The target is a cupin domain-containing protein from Bacteroidota.

Target sequence: MDFANKVEQSEAIILLEKSDREFISLFKKELLSVEIYKPNRIDKQTPHDRDEFYLIISGEGKFQLQEDITAFKPGDFIYVPAHADHKFIEFSDNFITWVFFIG

Starting nanobody, numbered sequentially along the chain: EVQLVESGGGLVQPGGSLRLSCAASGRTDNIVISGWFRQAPGQEREFVALIVVVFGKTDYSDSAKGRFTISRDNAKNTVYLQMNSLKPEDTGVYFCAALRVSDSLEFYWGQGTQVTVSS

Predicted structure:
């Protein structure tokens, strides 16, 4: 599913909930993909071939990038280089984030 | 509510250089990605370069790598595309684009600036 120019955050969340999936793709252009992501209890991500960053919508918790663990809150940007091990840990039930893949 | 205005296009000989500018005005807070696309006559608009505003991370299409450089002046809310070693196949209309993310995810486009590379 690709939105033309605009998607409301509330609409994206509703679409995610209706999908019964942890993430949905909202926009995909050549070198840019945008998703909305809500992991269910455990984040089982594996390293990606593309650079990515997160923009936290709601919730709180901790993010692990390789050996480093940091806390996160709404509005935070988190950058993840391609091929880096990473995952969200200890996150609240209402955790939702935008995800941007670049490259 | 974001306006993007490109400038700096023109006619240049093969091997020459141009510097494009894209000035953003309006609600420019929360722009997370800026970029450049181009369109040749009869072709679809294609990606050229992007920059992630907060981190300064850049990426390029294969045709732009090594020849084009995207940069941003945060104080001026202006994005640049330095184009070197220009070729006739670089001819087209160059569009600035911005992705703004707040309580919505919004794409904005400029009107474009013509770049013509011919002898």
């Amino acid at each position: 599913m690709d939105f033309a120019n605009k998607v409301e955050q509330s609409e994206a969340i509703i679409l995610l909930e209706k999908s019964d999936r942890e993430f949905i793709s909202l926009f995909k252009k050549e070198l840019l993909s945008v998703e909305i992501y809500k992991p269910n209890r455990i984040d089982k991500q594996t390293p990606h071939d593309r650079d990515e960053f997160y923009l936290i919508i709601s919730g709180e918790g901790k993010f692990q990038l390789q050996e480093d663990i940091t806390a996160f809150k709404p509005g935070d940007f988190i950058y993840v280089p391609a091929h880096a091990d990473h995952k969200f840990i200890e996150f609240s039930d209402n955790f939702i984030t935008w995800v941007f893949f670049i490259g | 509510e974001v306006q993007l205005v490109e400038s700096g296009g023109g006619l240049v000989q093969p091997g020459g250089s141009l510097r494009l500018s894209c000035a953003a005005s309006g609600r420019t807070d929360n722009i997370v990605i800026s970029g450049w696309f181009r369109q040749a006559p009869g072709q679809e608009r294609e990606f050229v370069a992007l920059i992630v505003v907060v981190f300064g991370k850049t990426d390029y299409s294969d045709s732009a790598k090594g020849r084009f450089t995207i940069s941003r002046d945060n104080a001026k809310n202006t994005v640049y595309l330095q184009m070197n070693s220009l070729k006739p196949e670089d001819t087209g209309v160059y569009f600035c684009a911005a992705l703004r993310v707040s309580d919505s995810l919004e794409f904005y486009w400029g009107q474009g600036t013509q770049v013509t590379v011919s002898s």

Nothing here has been measured: every structure and every effect on binding is a prediction.

## Ser34Met/Val53Pro

The binder's Ser34 in CDR1 and Val53 in CDR2 make no steady contact with the target. Does Ser34Met/Val53Pro leave binding intact?

Yes, and it greatly improves predicted binding, so this variant becomes the template for further mutations. Neither new residue makes steady contact either. Elsewhere, binder Phe47, Leu50 and Lys57 gain contacts with target Leu32, Leu31 and Phe53, respectively. The mutations may reshape or stiffen the loops, though their separate contributions are unknown.

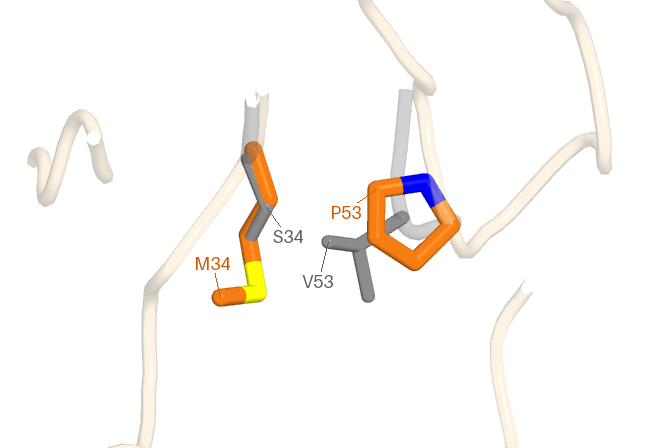
Ser34Met/Val53Pro, with old side chains gray and new ones orange; target residues, otherwise blue, are too distant to be drawn. Throughout, dashed lines are the polar contacts of just the one model drawn; the text follows the consensus of the predictions, so the two can differ.

## Leu99Val/Val101Gly

In CDR3, Leu99 rests against target Phe100, and Val101 against target Leu55, Trp98 and Phe100. Is Leu99Val/Val101Gly a help, a hindrance, or neither?

A major hindrance, by prediction. Val99 only grazes target Phe100, and Gly101 only grazes target Leu55. Shrinking both side chains probably leaves this hydrophobic patch poorly filled.

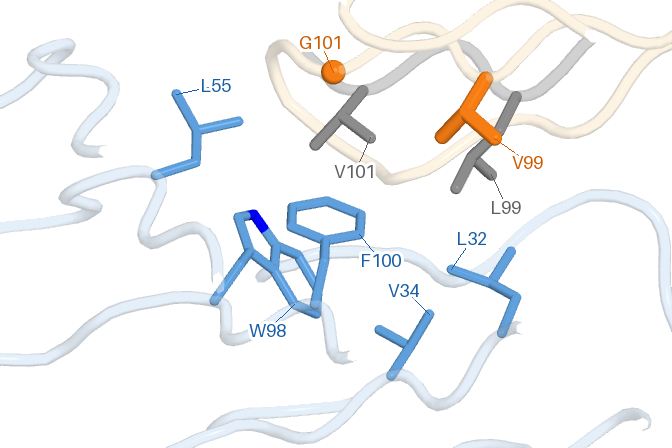
Leu99Val/Val101Gly beside target Leu55, Trp98 and Phe100.

## Asp59Gln

Asp59 in CDR2 hydrogen-bonds to the backbone of target Gly103. Does Asp59Gln make this a better binder?

No, a worse one in the model. Gln59 lies against target Ile102 and Gly103 but lacks the hydrogen bond. The shorter, charged aspartate may fit the end of the target chain better.

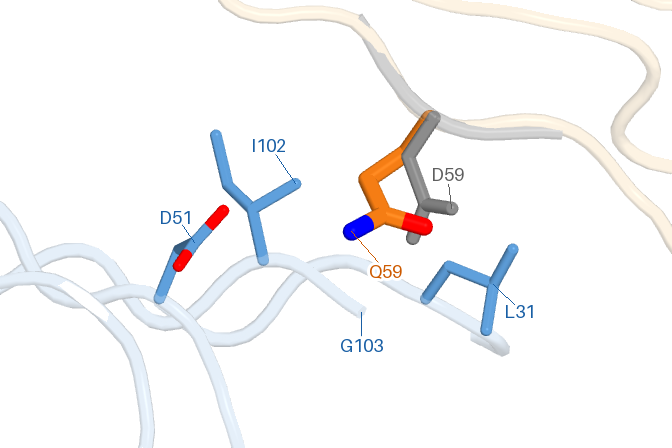
Asp59Gln beside target Ile102 and Gly103.

## Leu50Phe

Leu50 in CDR2 contacts target Leu31 and Ile102. If the budget covers only variants that improve binding, does Leu50Phe qualify?

It doesn't; predicted binding goes down. Phe50 keeps target Ile102 and trades Leu31 for Leu32, while binder Phe47 and Phe107 lose their hold on that same Leu32. The bulky ring seems to disturb its neighbours' packing.

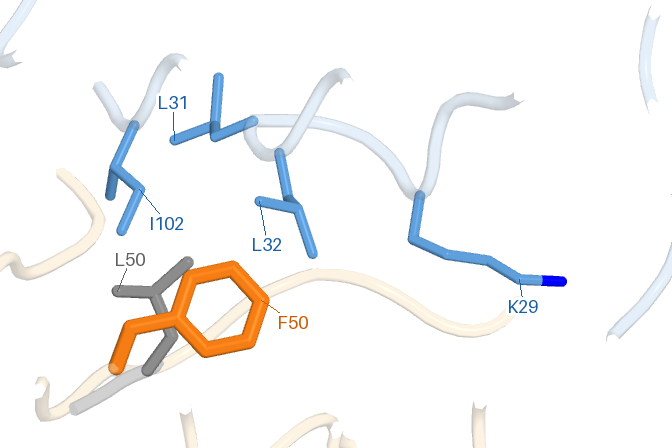
Leu50Phe beside target Leu31, Leu32 and Ile102.

## Phe55Ser

Phe55 in CDR2 nestles among target Phe53, Phe77 and Tyr79. What does Phe55Ser mean for binding?

Sharply reduced binding is predicted. Ser55 merely brushes target Tyr79. A small polar side chain presumably cannot replace the broad surface that a ring buries in this aromatic cluster.

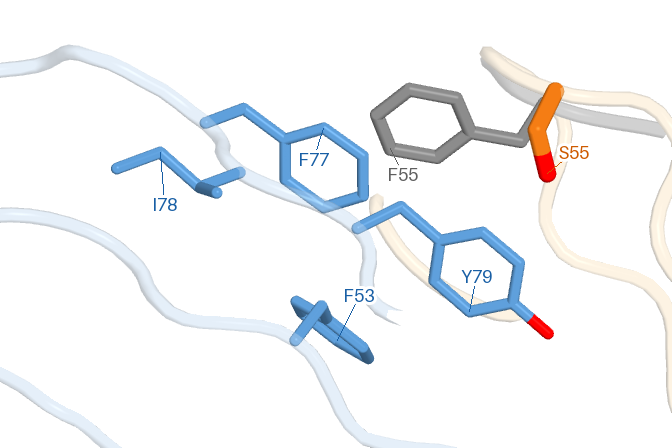
Phe55Ser beside target Phe53, Phe77 and Tyr79.

## Leu50Ile

The template still has Leu50 against target Leu31 and Ile102. Does Leu50Ile leave binding intact?

Yes, predicted binding is essentially untouched, and the template keeps leucine. Ile50 holds both contacts and adds target Leu32, so an aliphatic side chain of this size appears to suit the site. Binder Asp59 loses its hydrogen bond, but Lys57 gains one to target Tyr79, perhaps compensating.

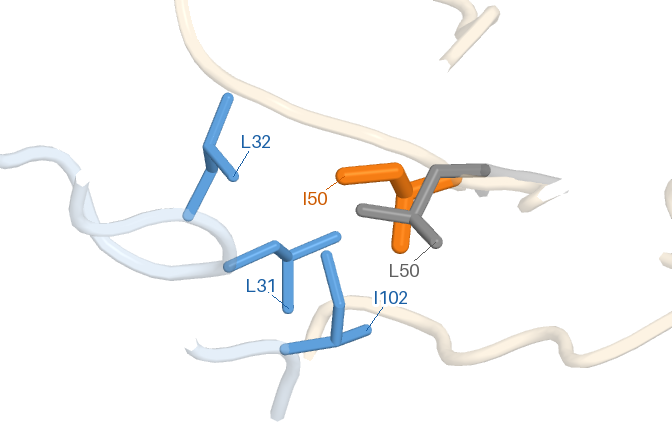
Leu50Ile beside target Leu31, Leu32 and Ile102.

## Lys57His/Leu105Asp

Lys57 in CDR2 forms a salt bridge with target Asp51 and touches target Phe53. Leu105 in CDR3 contacts target Val34 and Trp98 and pairs its backbone with target Val7. What is the verdict on Lys57His/Leu105Asp?

A severe hindrance to predicted binding. The complex cannot be modelled with confidence, so the new contacts are unknown. Placing a charge against hydrophobic residues is a plausible cause, but neither mutation is tested alone.

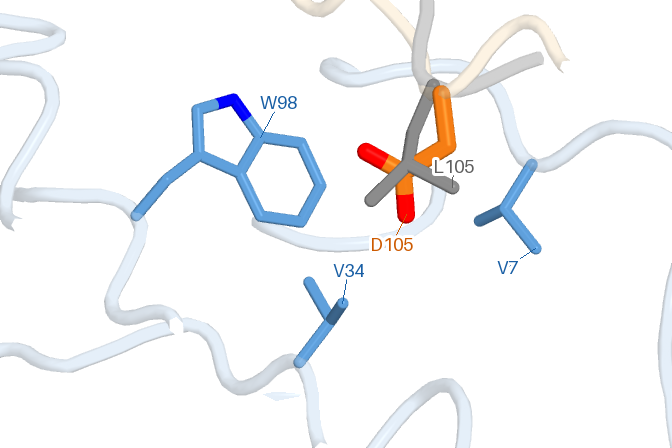
Leu105Asp beside target Val7, Val34 and Trp98.

## Ser104Thr/Phe107Met

In CDR3, Ser104 touches target Lys6 and Glu8. Phe107 contacts target Phe3, Phe27 and Leu32 and shares a backbone hydrogen bond with target Asn5. Does Ser104Thr/Phe107Met improve the binder?

No, it is predicted to be much the same, and the template stands. Thr104 keeps serine's contacts, while Met107 retains only the backbone bond. The contacts do not explain why losing the ring's packing costs so little.

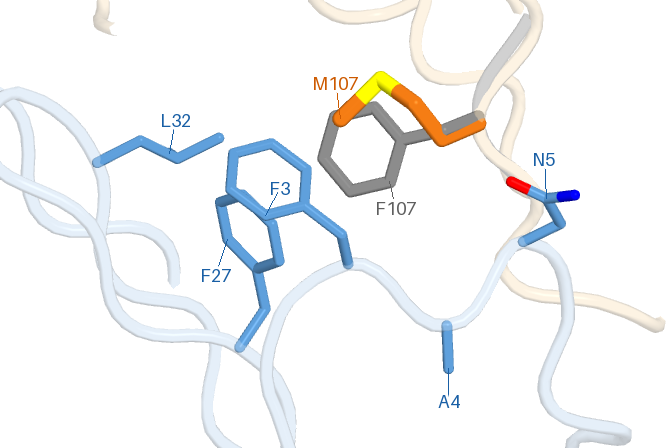
Phe107Met beside target Phe3, Asn5, Phe27 and Leu32.

## Glu106Thr/Phe107Leu

Glu106 in CDR3 lies against target Lys6, and Phe107 against target Phe3, Phe27 and Leu32. Does Glu106Thr/Phe107Leu earn a place in a budget reserved for improvements?

It doesn't; modelled binding falls. Thr106 still touches target Lys6. Leu107 contacts target Asn5 and keeps the backbone bond but misses the three hydrophobic partners. The methionine variant loses those without clear cost, so the mutation at 106 or weakened packing by binder Phe47 and Leu50 may contribute.

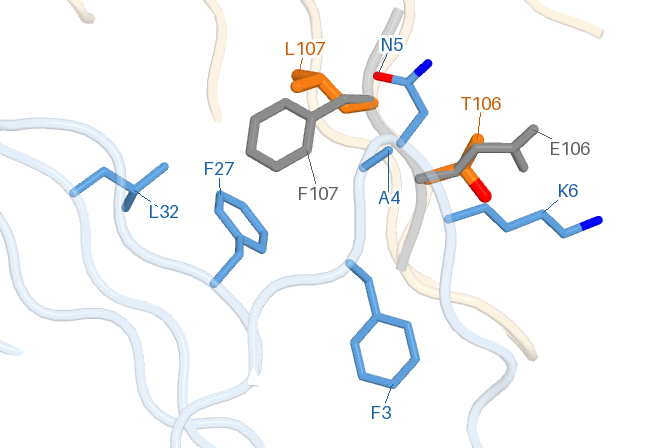
Glu106Thr/Phe107Leu beside target Phe3, Asn5, Lys6, Phe27 and Leu32.

## Val54Tyr

Val54 in CDR2 touches target Phe77. How would you sum up the effect of Val54Tyr?

Predicted binding is about unaltered, and valine stays. Tyr54 has the same single partner, suggesting that there is room for a ring here but little for it to gain.

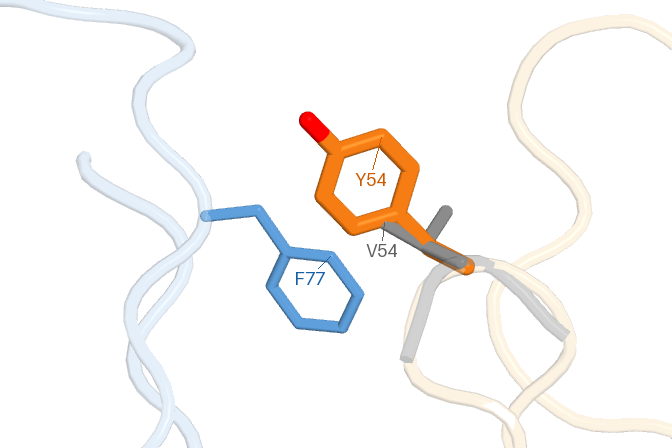
Val54Tyr beside target Phe77.

## Leu105Ile/Phe107Arg

Leu105 sits against target Val34 and Trp98, and Phe107 against target Phe3, Phe27 and Leu32. Does binding survive Leu105Ile/Phe107Arg intact?

No, predicted binding is badly impaired. Ile105 keeps target Trp98 but trades Val34 for Phe3. Arg107 gives up the ring's three partners and hydrogen-bonds to the backbone of target Phe3 and Ala4. These polar bonds apparently cannot make up for the altered packing.

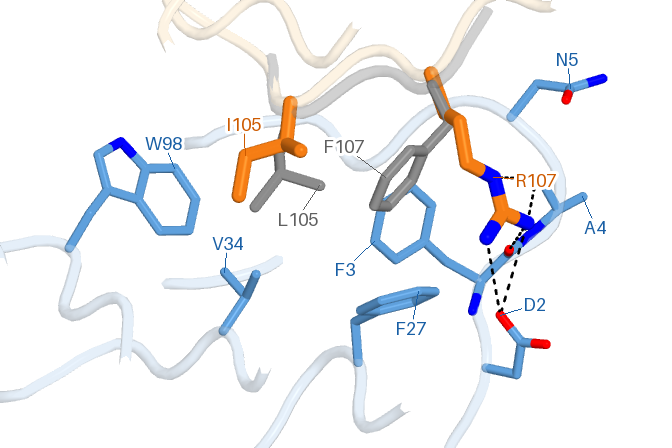
Leu105Ile/Phe107Arg beside target Phe3, Ala4, Phe27, Val34 and Trp98.

## Phe107Arg

Here only Phe107, with its contacts to target Phe3, Phe27 and Leu32, is mutated. Does Phe107Arg help, hinder, or do neither?

It is predicted to hinder greatly. Arg107 contacts only target Asn5, keeping the backbone bond, and several contacts elsewhere disappear. A charge probably suits this hydrophobic site poorly. Arginine alone is enough for a large loss, so the previous variant says little about Ile105.

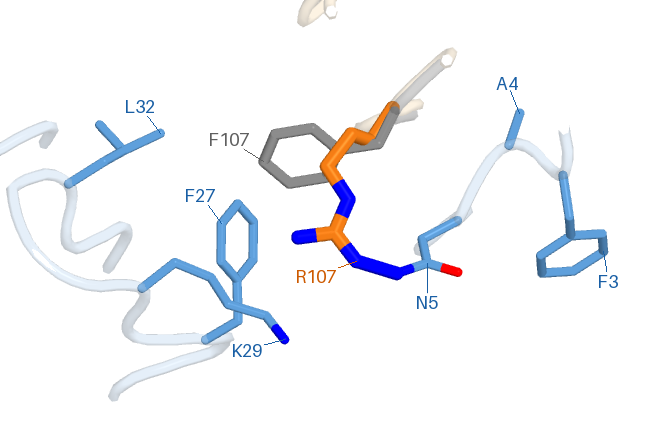
Phe107Arg beside target Phe3, Asn5, Phe27 and Leu32.

## Phe55Ile/Lys57Trp

Phe55 contacts target Phe53, Phe77 and Tyr79, while Lys57 touches target Phe53 and forms the salt bridge with target Asp51. Does Phe55Ile/Lys57Trp make a better binder?

No, a far worse one by prediction. Ile55 retains only target Phe77. Trp57 lies against target Asp51, Phe53 and Tyr79, hydrogen-bonding to the last, but cannot form a salt bridge. Given the Phe55Ser result, the missing ring at 55 is a likely cause, though tryptophan may share the blame.

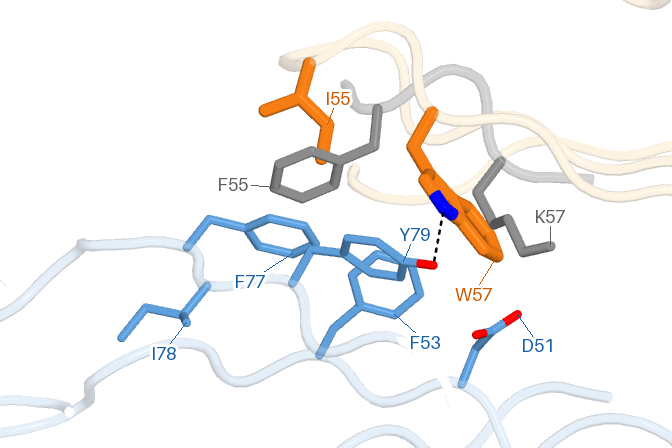
Phe55Ile/Lys57Trp beside target Asp51, Phe53, Phe77 and Tyr79.

## Phe107Trp

Phe107 meets target Phe3, Phe27 and Leu32, with its backbone bonded to target Asn5. With funds only for improved binders, does Phe107Trp qualify?

It qualifies; predicted binding goes up, and this variant becomes the template. Trp107 preserves all of those contacts. Its larger ring system probably fills the hydrophobic site more completely.

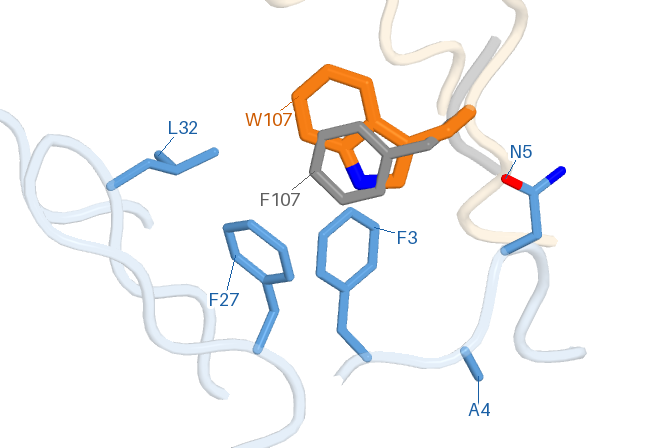
Phe107Trp beside target Phe3, Asn5, Phe27 and Leu32.

## Ser102Ile/Glu106Tyr

In CDR3, Ser102 only skims target Gln9, and Glu106 touches target Lys6. What is the consequence of Ser102Ile/Glu106Tyr for binding?

Little change is predicted, and neither mutation is kept. Ile102 of the binder finds no steady partner, and Tyr106 still touches target Lys6. Both positions seem peripheral, and a negative charge at 106 appears dispensable in this variant.

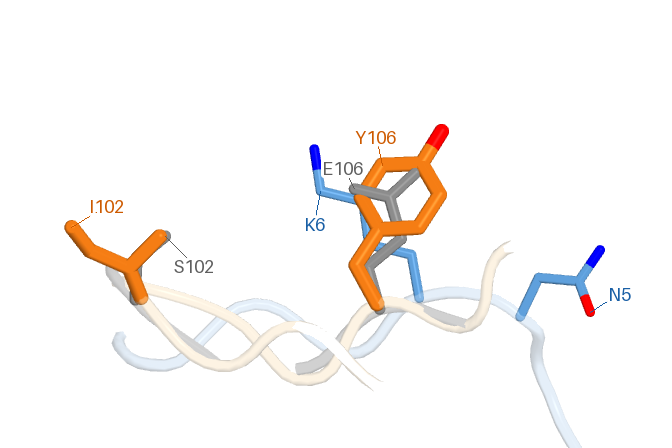
Ser102Ile/Glu106Tyr beside target Asn5 and Lys6.

## Leu50Asp/Leu99Phe

Leu50 contacts target Leu31 and Ile102, while Leu99 now only grazes target Leu32 and Phe100. Does Leu50Asp/Leu99Phe leave binding intact?

No, it severely impairs modelled binding. Phe99 makes fuller contact with target Leu32, Val34 and Phe100, but Asp50 scarcely reaches target Ile102. A carboxylate in leucine's hydrophobic site is the likelier culprit, although crowding by Phe99 cannot be excluded.

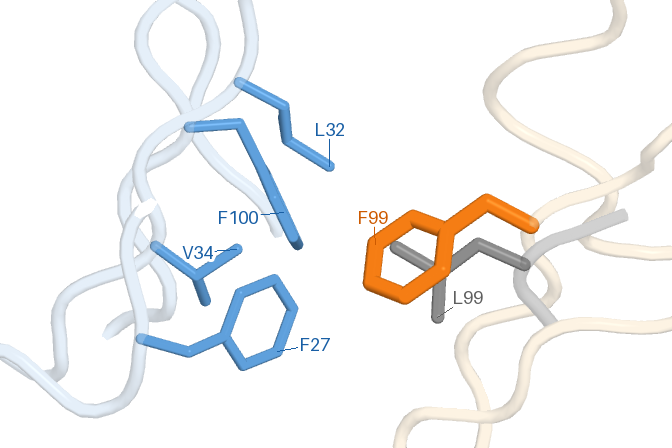
Leu99Phe beside target Leu32, Val34 and Phe100.

## Lys57Phe

In this template, Lys57 forms its salt bridge with target Asp51, touches target Phe53 and Tyr79, and hydrogen-bonds to that tyrosine. Is Lys57Phe a help, a hindrance, or neither?

Neither, really, according to the prediction, so lysine stays. Phe57 lies against target Asp51, Phe53, Tyr79 and Ile102. Added packing may offset the lost polar bonds, which suggests that the salt bridge is replaceable.

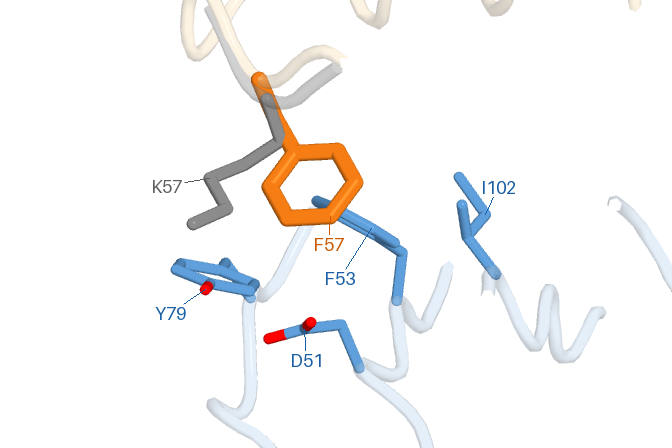
Lys57Phe beside target Asp51, Phe53, Tyr79 and Ile102.

## What this target wants

The best design carries Ser34Met/Val53Pro/Phe107Trp. It has a confidently modelled interface and is predicted to bind far better than the starting nanobody.

Final sequence: EVQLVESGGGLVQPGGSLRLSCAASGRTDNIVIMGWFRQAPGQEREFVALIVPVFGKTDYSDSAKGRFTISRDNAKNTVYLQMNSLKPEDTGVYFCAALRVSDSLEWYWGQGTQVTVSS

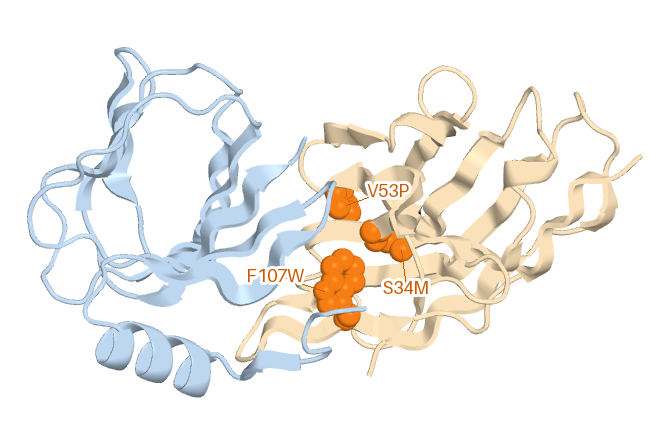
The final complex, with the target pale blue, the binder pale orange and side chains that differ from the start as orange spheres.

The predictions favor a binder that covers the target's hydrophobic strands. In CDR3, backbone bonds from binder positions 103, 105 and 107 align the loop with target Gln9, Val7 and Asn5. Tryptophan does best at 107, against target Phe3, Phe27 and Leu32. Hydrophobic Val101 and Leu105 beside target Trp98 also look worth keeping, though the evidence comes from paired mutations.

In CDR2, the predictions favor phenylalanine at 55 for the target's aromatic cluster, leucine or isoleucine at 50, and aspartate over glutamine at 59. Binder Met34 and Pro53 are favored as a pair despite lacking steady target contacts. Binder positions 54, 57, 102, 104 and 106 each tolerate some change without predicted gain.

The mutations to avoid are arginine at 107, serine at 55, phenylalanine at 50, shrinking 99 and 101 together and, less certainly, aspartate at 50 or 105.